Engineer: The target is a DUF6598 domain-containing protein from Pooideae: AIVGSTLQIYSVKVAKIHGFESPLKVYGVVAARDTVDSSRNPIFLRPRNGSQILNLQDPFLHLTGPCRAIVSMNPVDIEIELKLKGATKSEDRILISKVYHYNGERLGTYLVGDMHCGIELCFQQLKQSIQATISRVRIVERDSAPFPHGGRVACFSLPHEQSEEIVMLDTKGGKMPMGKHRCLELSRKVVSVELEGRLKVMIQAYAPSGEITGGHVLFTPQKCGATKGICHLGETGVEVTVAWSLLPSPKETLPRPLPVDRIC

The starting nanobody, numbered sequentially like the target, is: QVQLQESGGGLVQPGGSLRLSCAASGTILYRFSNGWYRQAPGKERELVASIFSSGFPEYAESVEGRFTISRDNVKNTLYLQMNSLKPEDTAMYYCRDNLNRSWGQGTQVTVSS

The two are predicted to dock like this:
């Protein structure tokens, strides 16, 4: 287990589309392959019956991963296989089937696609980094309901100068997904963090008026174990638990990737 | 070439307001986070406010409730509305394009009676 370079995916959005009607019902997979092992590391994974309804005013995929940090000291491929749900399965259309071969750029956006569909990846390579897992976000008080109109959980790394928001959950006017024991169900849980940096976790509750009640908690990265902190939303406490882990050791090379398989 | 041009600074009395603007060229501001920073004499440059690609803002504790960051994606311009100004807000204010790690030249804000 090591401290090393990771590729943080901030967002994946449909930046360009031609010949398709909005709203789109998008399903499929966006996944990373690094040299740690041969398994795909899904960043976005939705089955056909769980497609995301996506419109041009909010073209971001609601990310569901990665399931572990993407190790970038060696080659990384991002495989993209997205489809549009039709009225029946036979009417589904391929939105995009492409592979992005990560070029080592430290910070950027990259457009992957063709004349009809472009997917914009926003990413940052972090050096001397480790994995943070937001393992639990729990409302402390039994009788409190701080998210009657939903809310938002996001992270970012300090210092701010080269940091983008990592959205872990945003209900956007919908209901707050709750699990057992007053825990929120995040869309994604894994964040890359520089060992010498800080992790800021922000939690926001929406009001019908559009007003936001928010709070945050700061974490100092650890090489192992878990740490807890309390985010205060007014008088309500929300406990955040972060599990820390070092990176698996990567191999030096990938096999030359084959074209992305259209059957997931 | 990324170019950032701040404007809107000046001299204002305590309790007054100013609106800073940062016009950008050679970059597209909404693709990544951006921010306003300030540097008072003898102090290090500090973050005042950030706006993420999503449009969500974050503020330094010292300015929360008084300052508002915003972005006009059509004009490719970042704004900072500063209300209820205090003498401790006196500083050179800079905008930053975080994607390209680029700074503007700054605009002076001076709050005194």
């Amino acid at each position: 287990a090591i401290v090393g370079s990771t590729l943080q995916i901030y967002s994946v959005k449909v930046a360009k589309i031609h010949g398709f009607e909005s709203p789109l019902k998008v399903y499929g997979v966006v996944a990373a392959r690094d040299t740690v092992d041969s398994s795909r590391n899904p960043i976005f994974l939705r089955p056909r019956n769980g497609s995301q309804i996506l419109n041009l005013q909010d073209p971001f995929l609601h990310l569901t991963g990665p399931c572990r940090a993407i190790v970038s000291m060696n080659p990384v491929d991002i495989e993209i296989e997205l489809k549009l749900k039709g009225a029946t399965k036979s009417e589904d259309r391929i939105l995009i089937s492409k592979v992005y071969h990560y070029n080592g750029e430290r910070l950027g956006t990259y457009l992957v696609g063709d004349m009809h569909c472009g997917i914009e990846l926003c990413f940052q390579q972090l050096k001397q980094s480790i994995q943070a897992t937001i393992s639990r976000v729990r409302i402390v008080e039994r009788d409190s309901a701080p998210f009657p109109h939903g809310g938002r959980v996001a992270c970012f790394s300090l210092p701010h100068e080269q940091s983008e928001e990592i959205v872990m959950l945003d209900t956007k006017g919908g209901k707050m997904p709750m699990g057992k024991h007053r825990c929120l169900e995040l869309s994604r849980k894994v964040v890359s963090v520089e060992l010498e940096g800080r992790l800021k976790v922000m939690i926001q509750a929406y009001a019908p008026s559009g007003e936001i009640t928010g709070g945050h908690v700061l974490f100092t990265p650890q090489k192992c174990g878990a740490t807890k902190g309390i985010c205060h939303l007014g008088e309500t406490g929300v406990e955040v638990t972060v599990a820390w882990s070092l990176l698996p050791s990567p191999k030096e090379t990938l096999p030359r990737p084959l074209p992305v398989d259209r059957i997931c | 070439q990324v170019q950032l041009q701040e404007s809107g600074g000046g001299l204002v009395q305590p309790g007054g307001s100013l609106r800073l603007s940062c016009a950008a060229s050679g970059t597209i501001l909404y693709r990544f986070s951006n921010g306003w920073y300030r540097q008072a004499p003898g102090k290090e440059r500090e973050l005042v406010a950030s706006i993420f690609s999503s449009g969500f803002p974050e503020y330094a504790e010292s300015v929360e409730g008084r300052f508002t960051i915003s972005r006009d994606n059509v004009k490719n311009t970042l704004y900072l509305q500063m209300n209820s100004l205090k003498p401790e807000d006196t500083a050179m204010y800079y905008c930053r394009d975080n994607l390209n790690r680029s700074w503007g030249q700054g605009t002076q804000v001076t709050v005194s009676s």

Analyst: All structures and effects on binding here are computed by a prediction model, not measured.

Engineer: The first change is Glu58 to Tyr in the binder's CDR2. The glutamate rests on target Phe156 and forms a salt bridge with Lys200. Is this variant predicted to be the better binder?

Analyst: Yes, it is predicted better and becomes the baseline. Tyr58 lies against both residues and hydrogen-bonds to Lys200, while binder Arg96 gains contact with target Gln162. The ring's broader surface probably more than repays the lost charge pair.

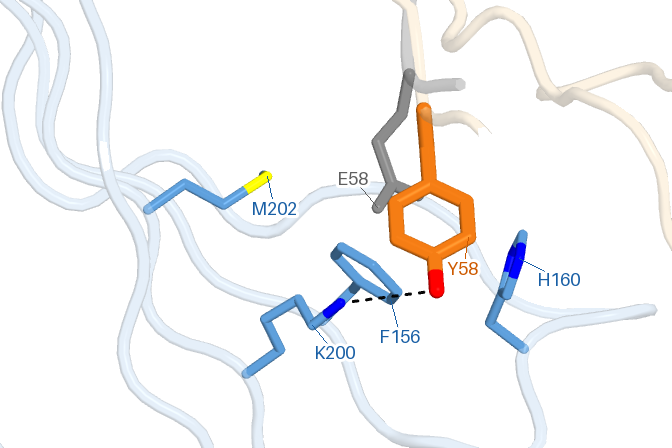
Binder Glu58 to Tyr near target Phe156 and Lys200, with the old side chain gray, the new one orange and target residues blue. Throughout, dashed lines are the polar contacts of just the one model drawn; the text goes by what most predictions agree on, which may be fewer bonds.

Engineer: Next come Ser33 to Ala in CDR1 and Tyr58 to Ile. Ser33 hydrogen-bonds to target Ser163 and Glu164, and Tyr58 covers Phe156 and Lys200. How does the pair affect recognition?

Analyst: Predicted recognition improves, and both changes carry forward. Ala33 keeps the backbone bond to Glu164 and nestles against it. Ile58 touches Phe156 and target His160, which binder Ser50 and Phe52 now also engage. A closer fit around His160 may help, but neither change can take the credit alone.

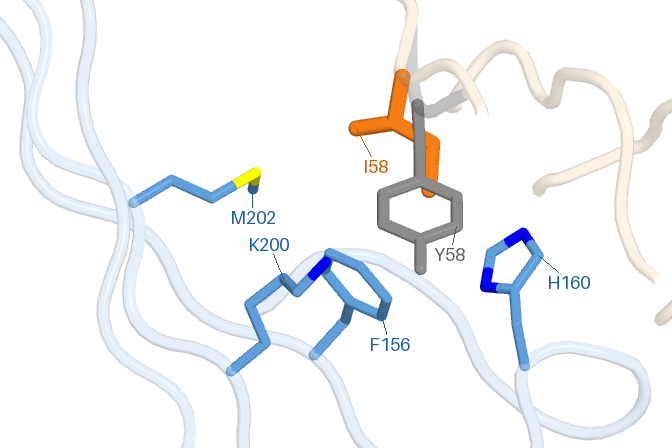
Binder Tyr58 to Ile beside target Phe156, His160 and Lys200.

Engineer: Asn34 to Ser in CDR1 comes with Asn100 to Thr in CDR3. Neither asparagine touches the target steadily. Does this variant lose affinity?

Analyst: No, it gains predicted affinity and becomes the baseline. Neither new residue makes steady contact either, so the contacts don't explain the gain, and the two effects can't be separated.

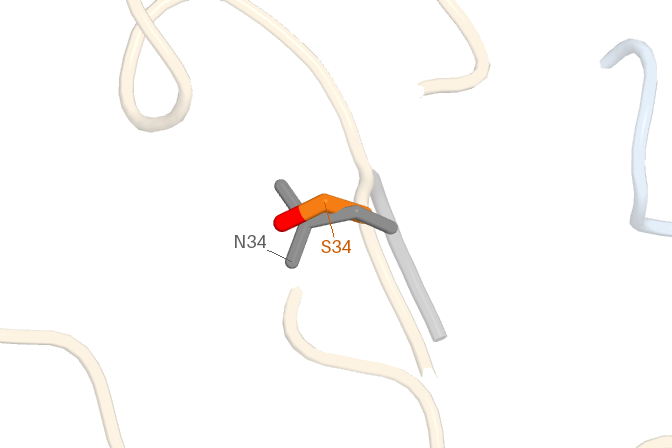
Binder Asn34 to Ser, with no target residue close enough to draw.

Engineer: What do Tyr30 to Asp in CDR1 and Arg96 to Asn in CDR3 do to affinity? Tyr30 grazes target Lys13, while Arg96 lies against Glu161 and hydrogen-bonds to its backbone.

Analyst: Together they reduce predicted affinity, so the baseline stays. Asp30 has no steady partner and Asn96 only brushes Glu161, although binder Arg31 gains a hydrogen bond to target Thr109. Losing arginine's reach is a plausible cause, but this pair doesn't isolate it.

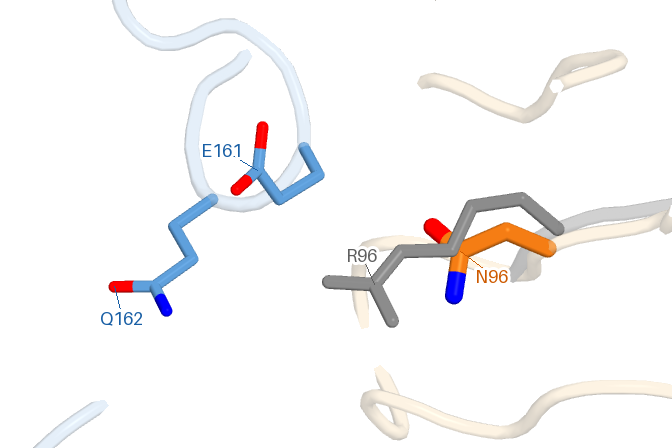
Binder Arg96 to Asn near target Glu161 and Gln162.

Engineer: Phe32 in CDR1 sits among target Tyr10, Leu107, Cys122, Ser163 and Glu164. Does Phe32 to His disrupt association?

Analyst: Yes, predicted association is severely disrupted. His32 keeps only Leu107 and Glu164, the binder shifts, and its Ser50 and Phe52 lose target His160. A smaller, more polar ring probably suits this partly hydrophobic pocket poorly.

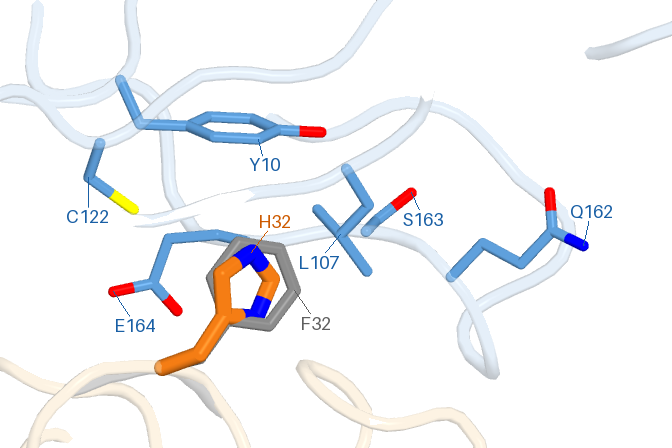
Binder Phe32 to His among target Tyr10, Leu107, Cys122, Ser163 and Glu164.

Engineer: Binder Tyr30 makes only that glancing contact with target Lys13. Is Tyr30 to Phe predicted to bind better?

Analyst: No, it is predicted worse. Phe30 has no steady contact, and binder Phe32 loses touch with target Ser163. The tyrosine hydroxyl may help position CDR1, though such a faint contact explains little.

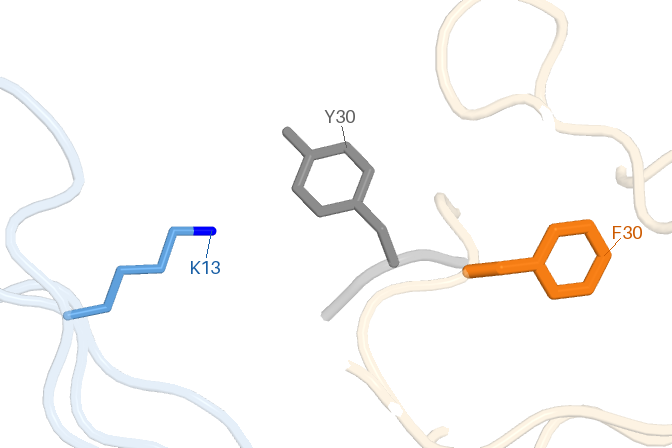
Binder Tyr30 to Phe near target Lys13.

Engineer: Binder Ile58 rests on target Phe156 and His160. What effect does Ile58 to Asp have on recognition?

Analyst: Predicted recognition looks essentially the same, and Ile58 stays. Asp58 keeps Phe156, hydrogen-bonds to His160 and forms a salt bridge with Lys200. Meanwhile binder Ser50 loses its bond to His160, and Phe52 trades His160 for Met202. The gains and losses seem to cancel, suggesting this site accepts either nonpolar packing or polar pairing.

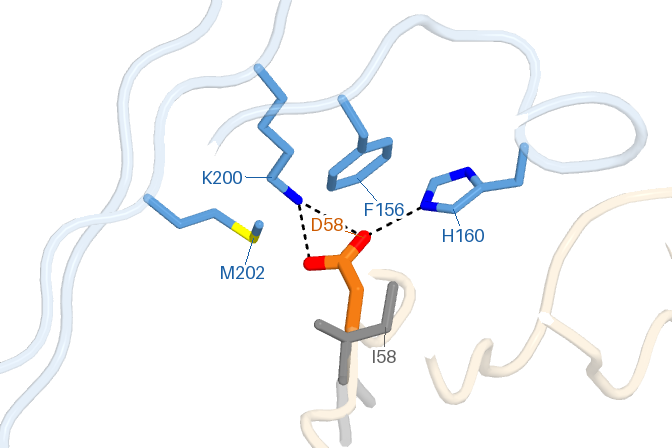
Binder Ile58 to Asp beside target Phe156, His160 and Lys200.

Engineer: Ser50 in CDR2 touches target His160 and hydrogen-bonds to it. Does Ser50 to Pro lose affinity?

Analyst: Yes, predicted affinity is lost. Pro50 still touches His160 but has no hydroxyl to bond with it. Binder Tyr37 picks up a bond to His160 and Phe52 reaches Met202, without rescuing the variant. Since the Asp58 variant tolerates losing the same Ser50 bond, proline's constraint on the backbone may also matter.

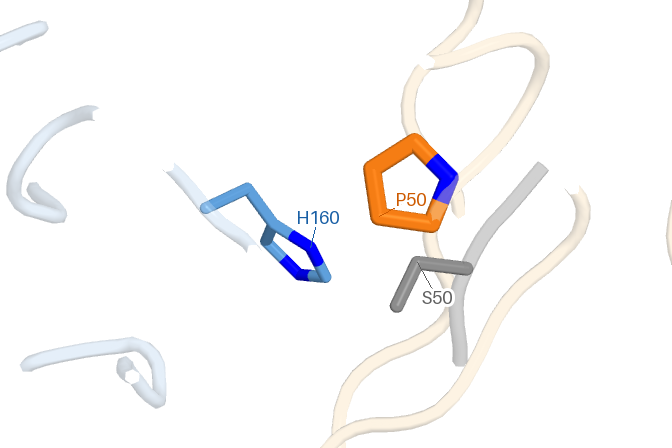
Binder Ser50 to Pro next to target His160.

Engineer: What does Arg96 to Asn do to affinity by itself? The binder's arginine lies along target Glu161 and bonds to its backbone.

Analyst: It sharply reduces predicted affinity. Asn96 makes no steady contact. In the framework, Tyr37 loses Glu161 and Leu47 loses His160, while Tyr37 and Asn98 take up target Gln162. The long, positive arginine probably holds this acidic loop in place. The drop is larger than with Asp30 alongside, for reasons the contacts don't settle.

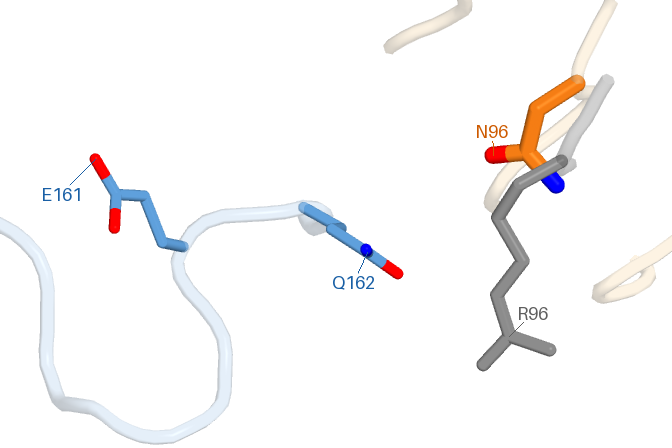
Binder Arg96 to Asn as a single change, near target Glu161 and Gln162.

Engineer: Binder Ala33 sits against target Glu164 and bonds to it through the backbone. Does Ala33 to Lys disrupt association?

Analyst: Yes, heavily, in the prediction. Lys33 bonds to the backbone of Glu161 and Ser163 instead. Other contacts form with Glu161 and Gln162, but binder Tyr37 and Leu47 lose their hold on Glu161 and His160. Although a positive charge might seem to suit an acidic loop, the long side chain apparently displaces it.

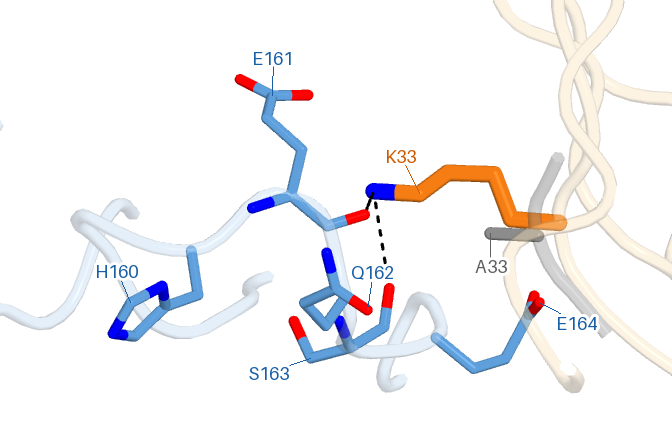
Binder Ala33 to Lys beside the target loop from His160 to Glu164.

Engineer: Phe52 in CDR2 contacts target Phe156, His160, Glu164 and Glu165. Is Phe52 to Tyr predicted to be the better binder?

Analyst: No, it is predicted far worse. Tyr52 keeps all but His160, yet binder Ala33 loses its bond to Glu164 and Tyr37 lets go of Glu161. The added hydroxyl likely crowds a snug site and unsettles the target loop.

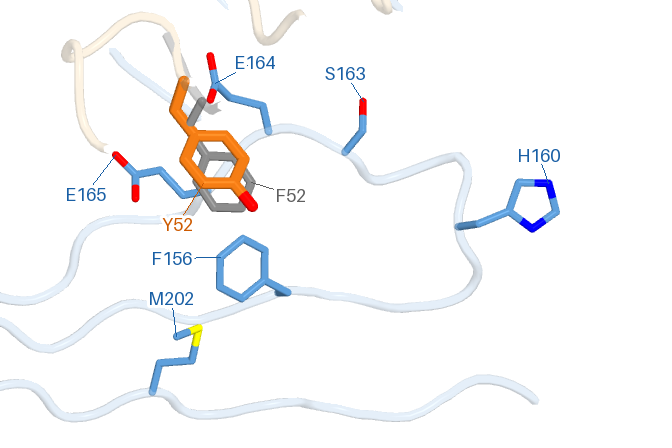
Binder Phe52 to Tyr among target Phe156, His160, Glu164 and Glu165.

Engineer: How do Tyr30 to Ser and Ala33 to Pro together affect recognition? In the baseline, Tyr30 skims target Lys13, and Ala33 touches Glu164 and makes the backbone bond to it.

Analyst: Predicted recognition suffers greatly. Ser30 has no steady contact, and Pro33 touches Glu164 without the bond. Binder Tyr37 and Arg96 also lose their bonds to Glu161. Proline lacks a backbone NH, which could explain this, but the change at position 30 may contribute.

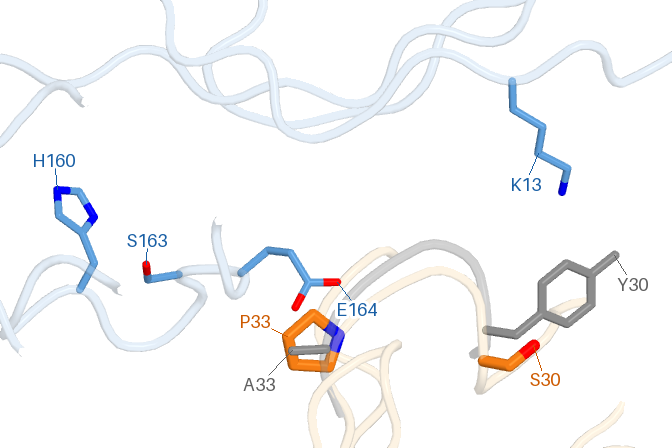
Binder Ala33 to Pro and Tyr30 to Ser, with target Lys13, His160, Ser163 and Glu164.

Engineer: Binder Phe52 lies among target Phe156, His160 and the two glutamates at 164 and 165. Does Phe52 to Arg lose affinity?

Analyst: Yes, the predicted loss is large. Arg52 keeps Phe156 and Glu165 and bonds to the Ser163 backbone, but forms no salt bridge. Binder Ser50 loses His160, and Tyr37 loses its bond to Glu161. Taken with the tyrosine result, this suggests the site needs phenylalanine's shape and nonpolar edge.

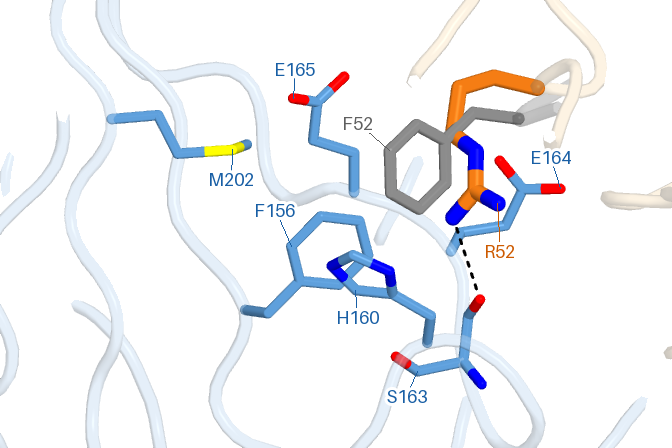
Binder Phe52 to Arg near target Phe156, His160, Ser163 and Glu165.

Engineer: What does Phe32 to Asn do to affinity? The binder's ring occupies the pocket lined by target Tyr10, Leu107 and Cys122, and touches Ser163 and Glu164.

Analyst: It greatly reduces predicted affinity. The model cannot place this variant reliably, so there are no new contacts to describe. As with histidine, a smaller polar side chain presumably fails to fill the pocket.

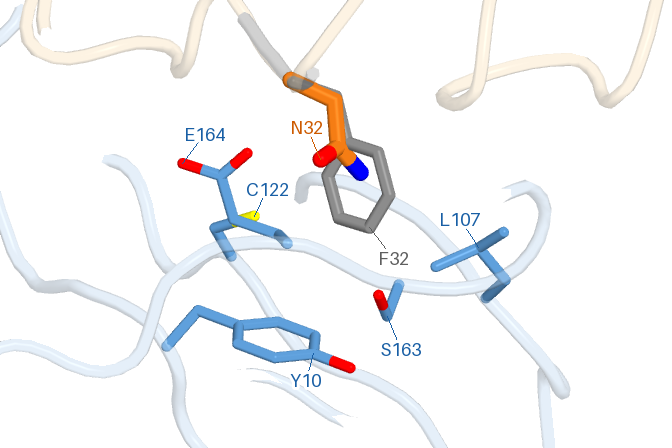
Binder Phe32 to Asn, overlaid on the baseline pose near target Tyr10, Leu107 and Cys122.

Engineer: Leu99 in CDR3 rests on target Leu107 and Gly108. Does Leu99 to Ile disrupt association?

Analyst: No, predicted association is about the same, and Leu99 stays. Ile99 touches the same two residues, although binder Arg31 loses its salt bridge with target Glu120. This patch seems to accept either branched hydrophobic side chain.

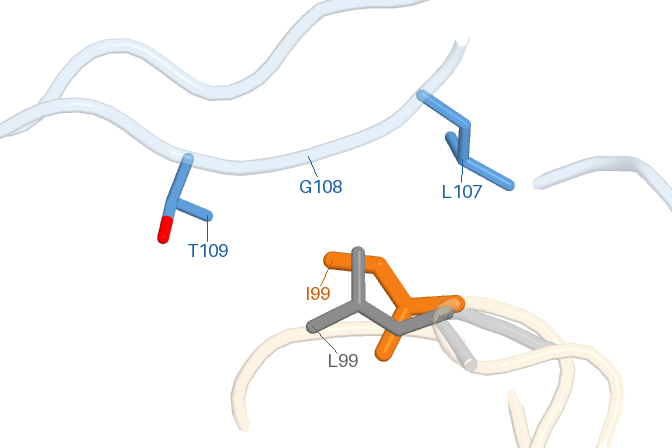
Binder Leu99 to Ile beside target Leu107, Gly108 and Thr109.

Engineer: Which design comes out best overall?

Analyst: The one carrying Ser33 to Ala, Asn34 to Ser, Glu58 to Ile and Asn100 to Thr. It is predicted to bind far better than the start, with a confidently modelled interface. Its sequence is: QVQLQESGGGLVQPGGSLRLSCAASGTILYRFASGWYRQAPGKERELVASIFSSGFPIYAESVEGRFTISRDNVKNTLYLQMNSLKPEDTAMYYCRDNLTRSWGQGTQVTVSS

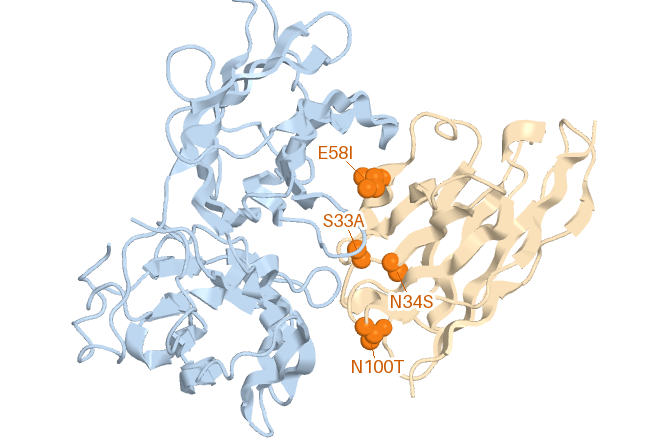
The final complex, with the target pale blue, the binder pale orange and the side chains that differ from the start as orange spheres.

Engineer: What does this target want from a binder?

Analyst: The predictions favor a close fit around the target's acidic loop, His160 to Glu165. On the binder, that means Phe32 in the neighboring hydrophobic pocket, Phe52 against Phe156 and the loop, and Arg96 reaching Glu161. They also favor a small residue with a free backbone NH at 33, serine at 50 and tyrosine at 30.

Binder Tyr37 and Leu47 support the loop, Ser53 and Ser54 bond to its glutamates, and Phe56 covers target Arg152, Gln204 and Ile212, though no variant tests these positions. There is more freedom at 58, where Ile and Asp are comparable, and at 99, where Leu and Ile are. Ser34 and Thr100 are favored as a pair.

The predictions argue against polar replacements for Phe32 or Phe52, a short side chain at 96, lysine at 33, and proline at 50 or probably 33. Adding positive charge near the acidic loop brings no modelled benefit at 33 or 52, where fit appears to matter more.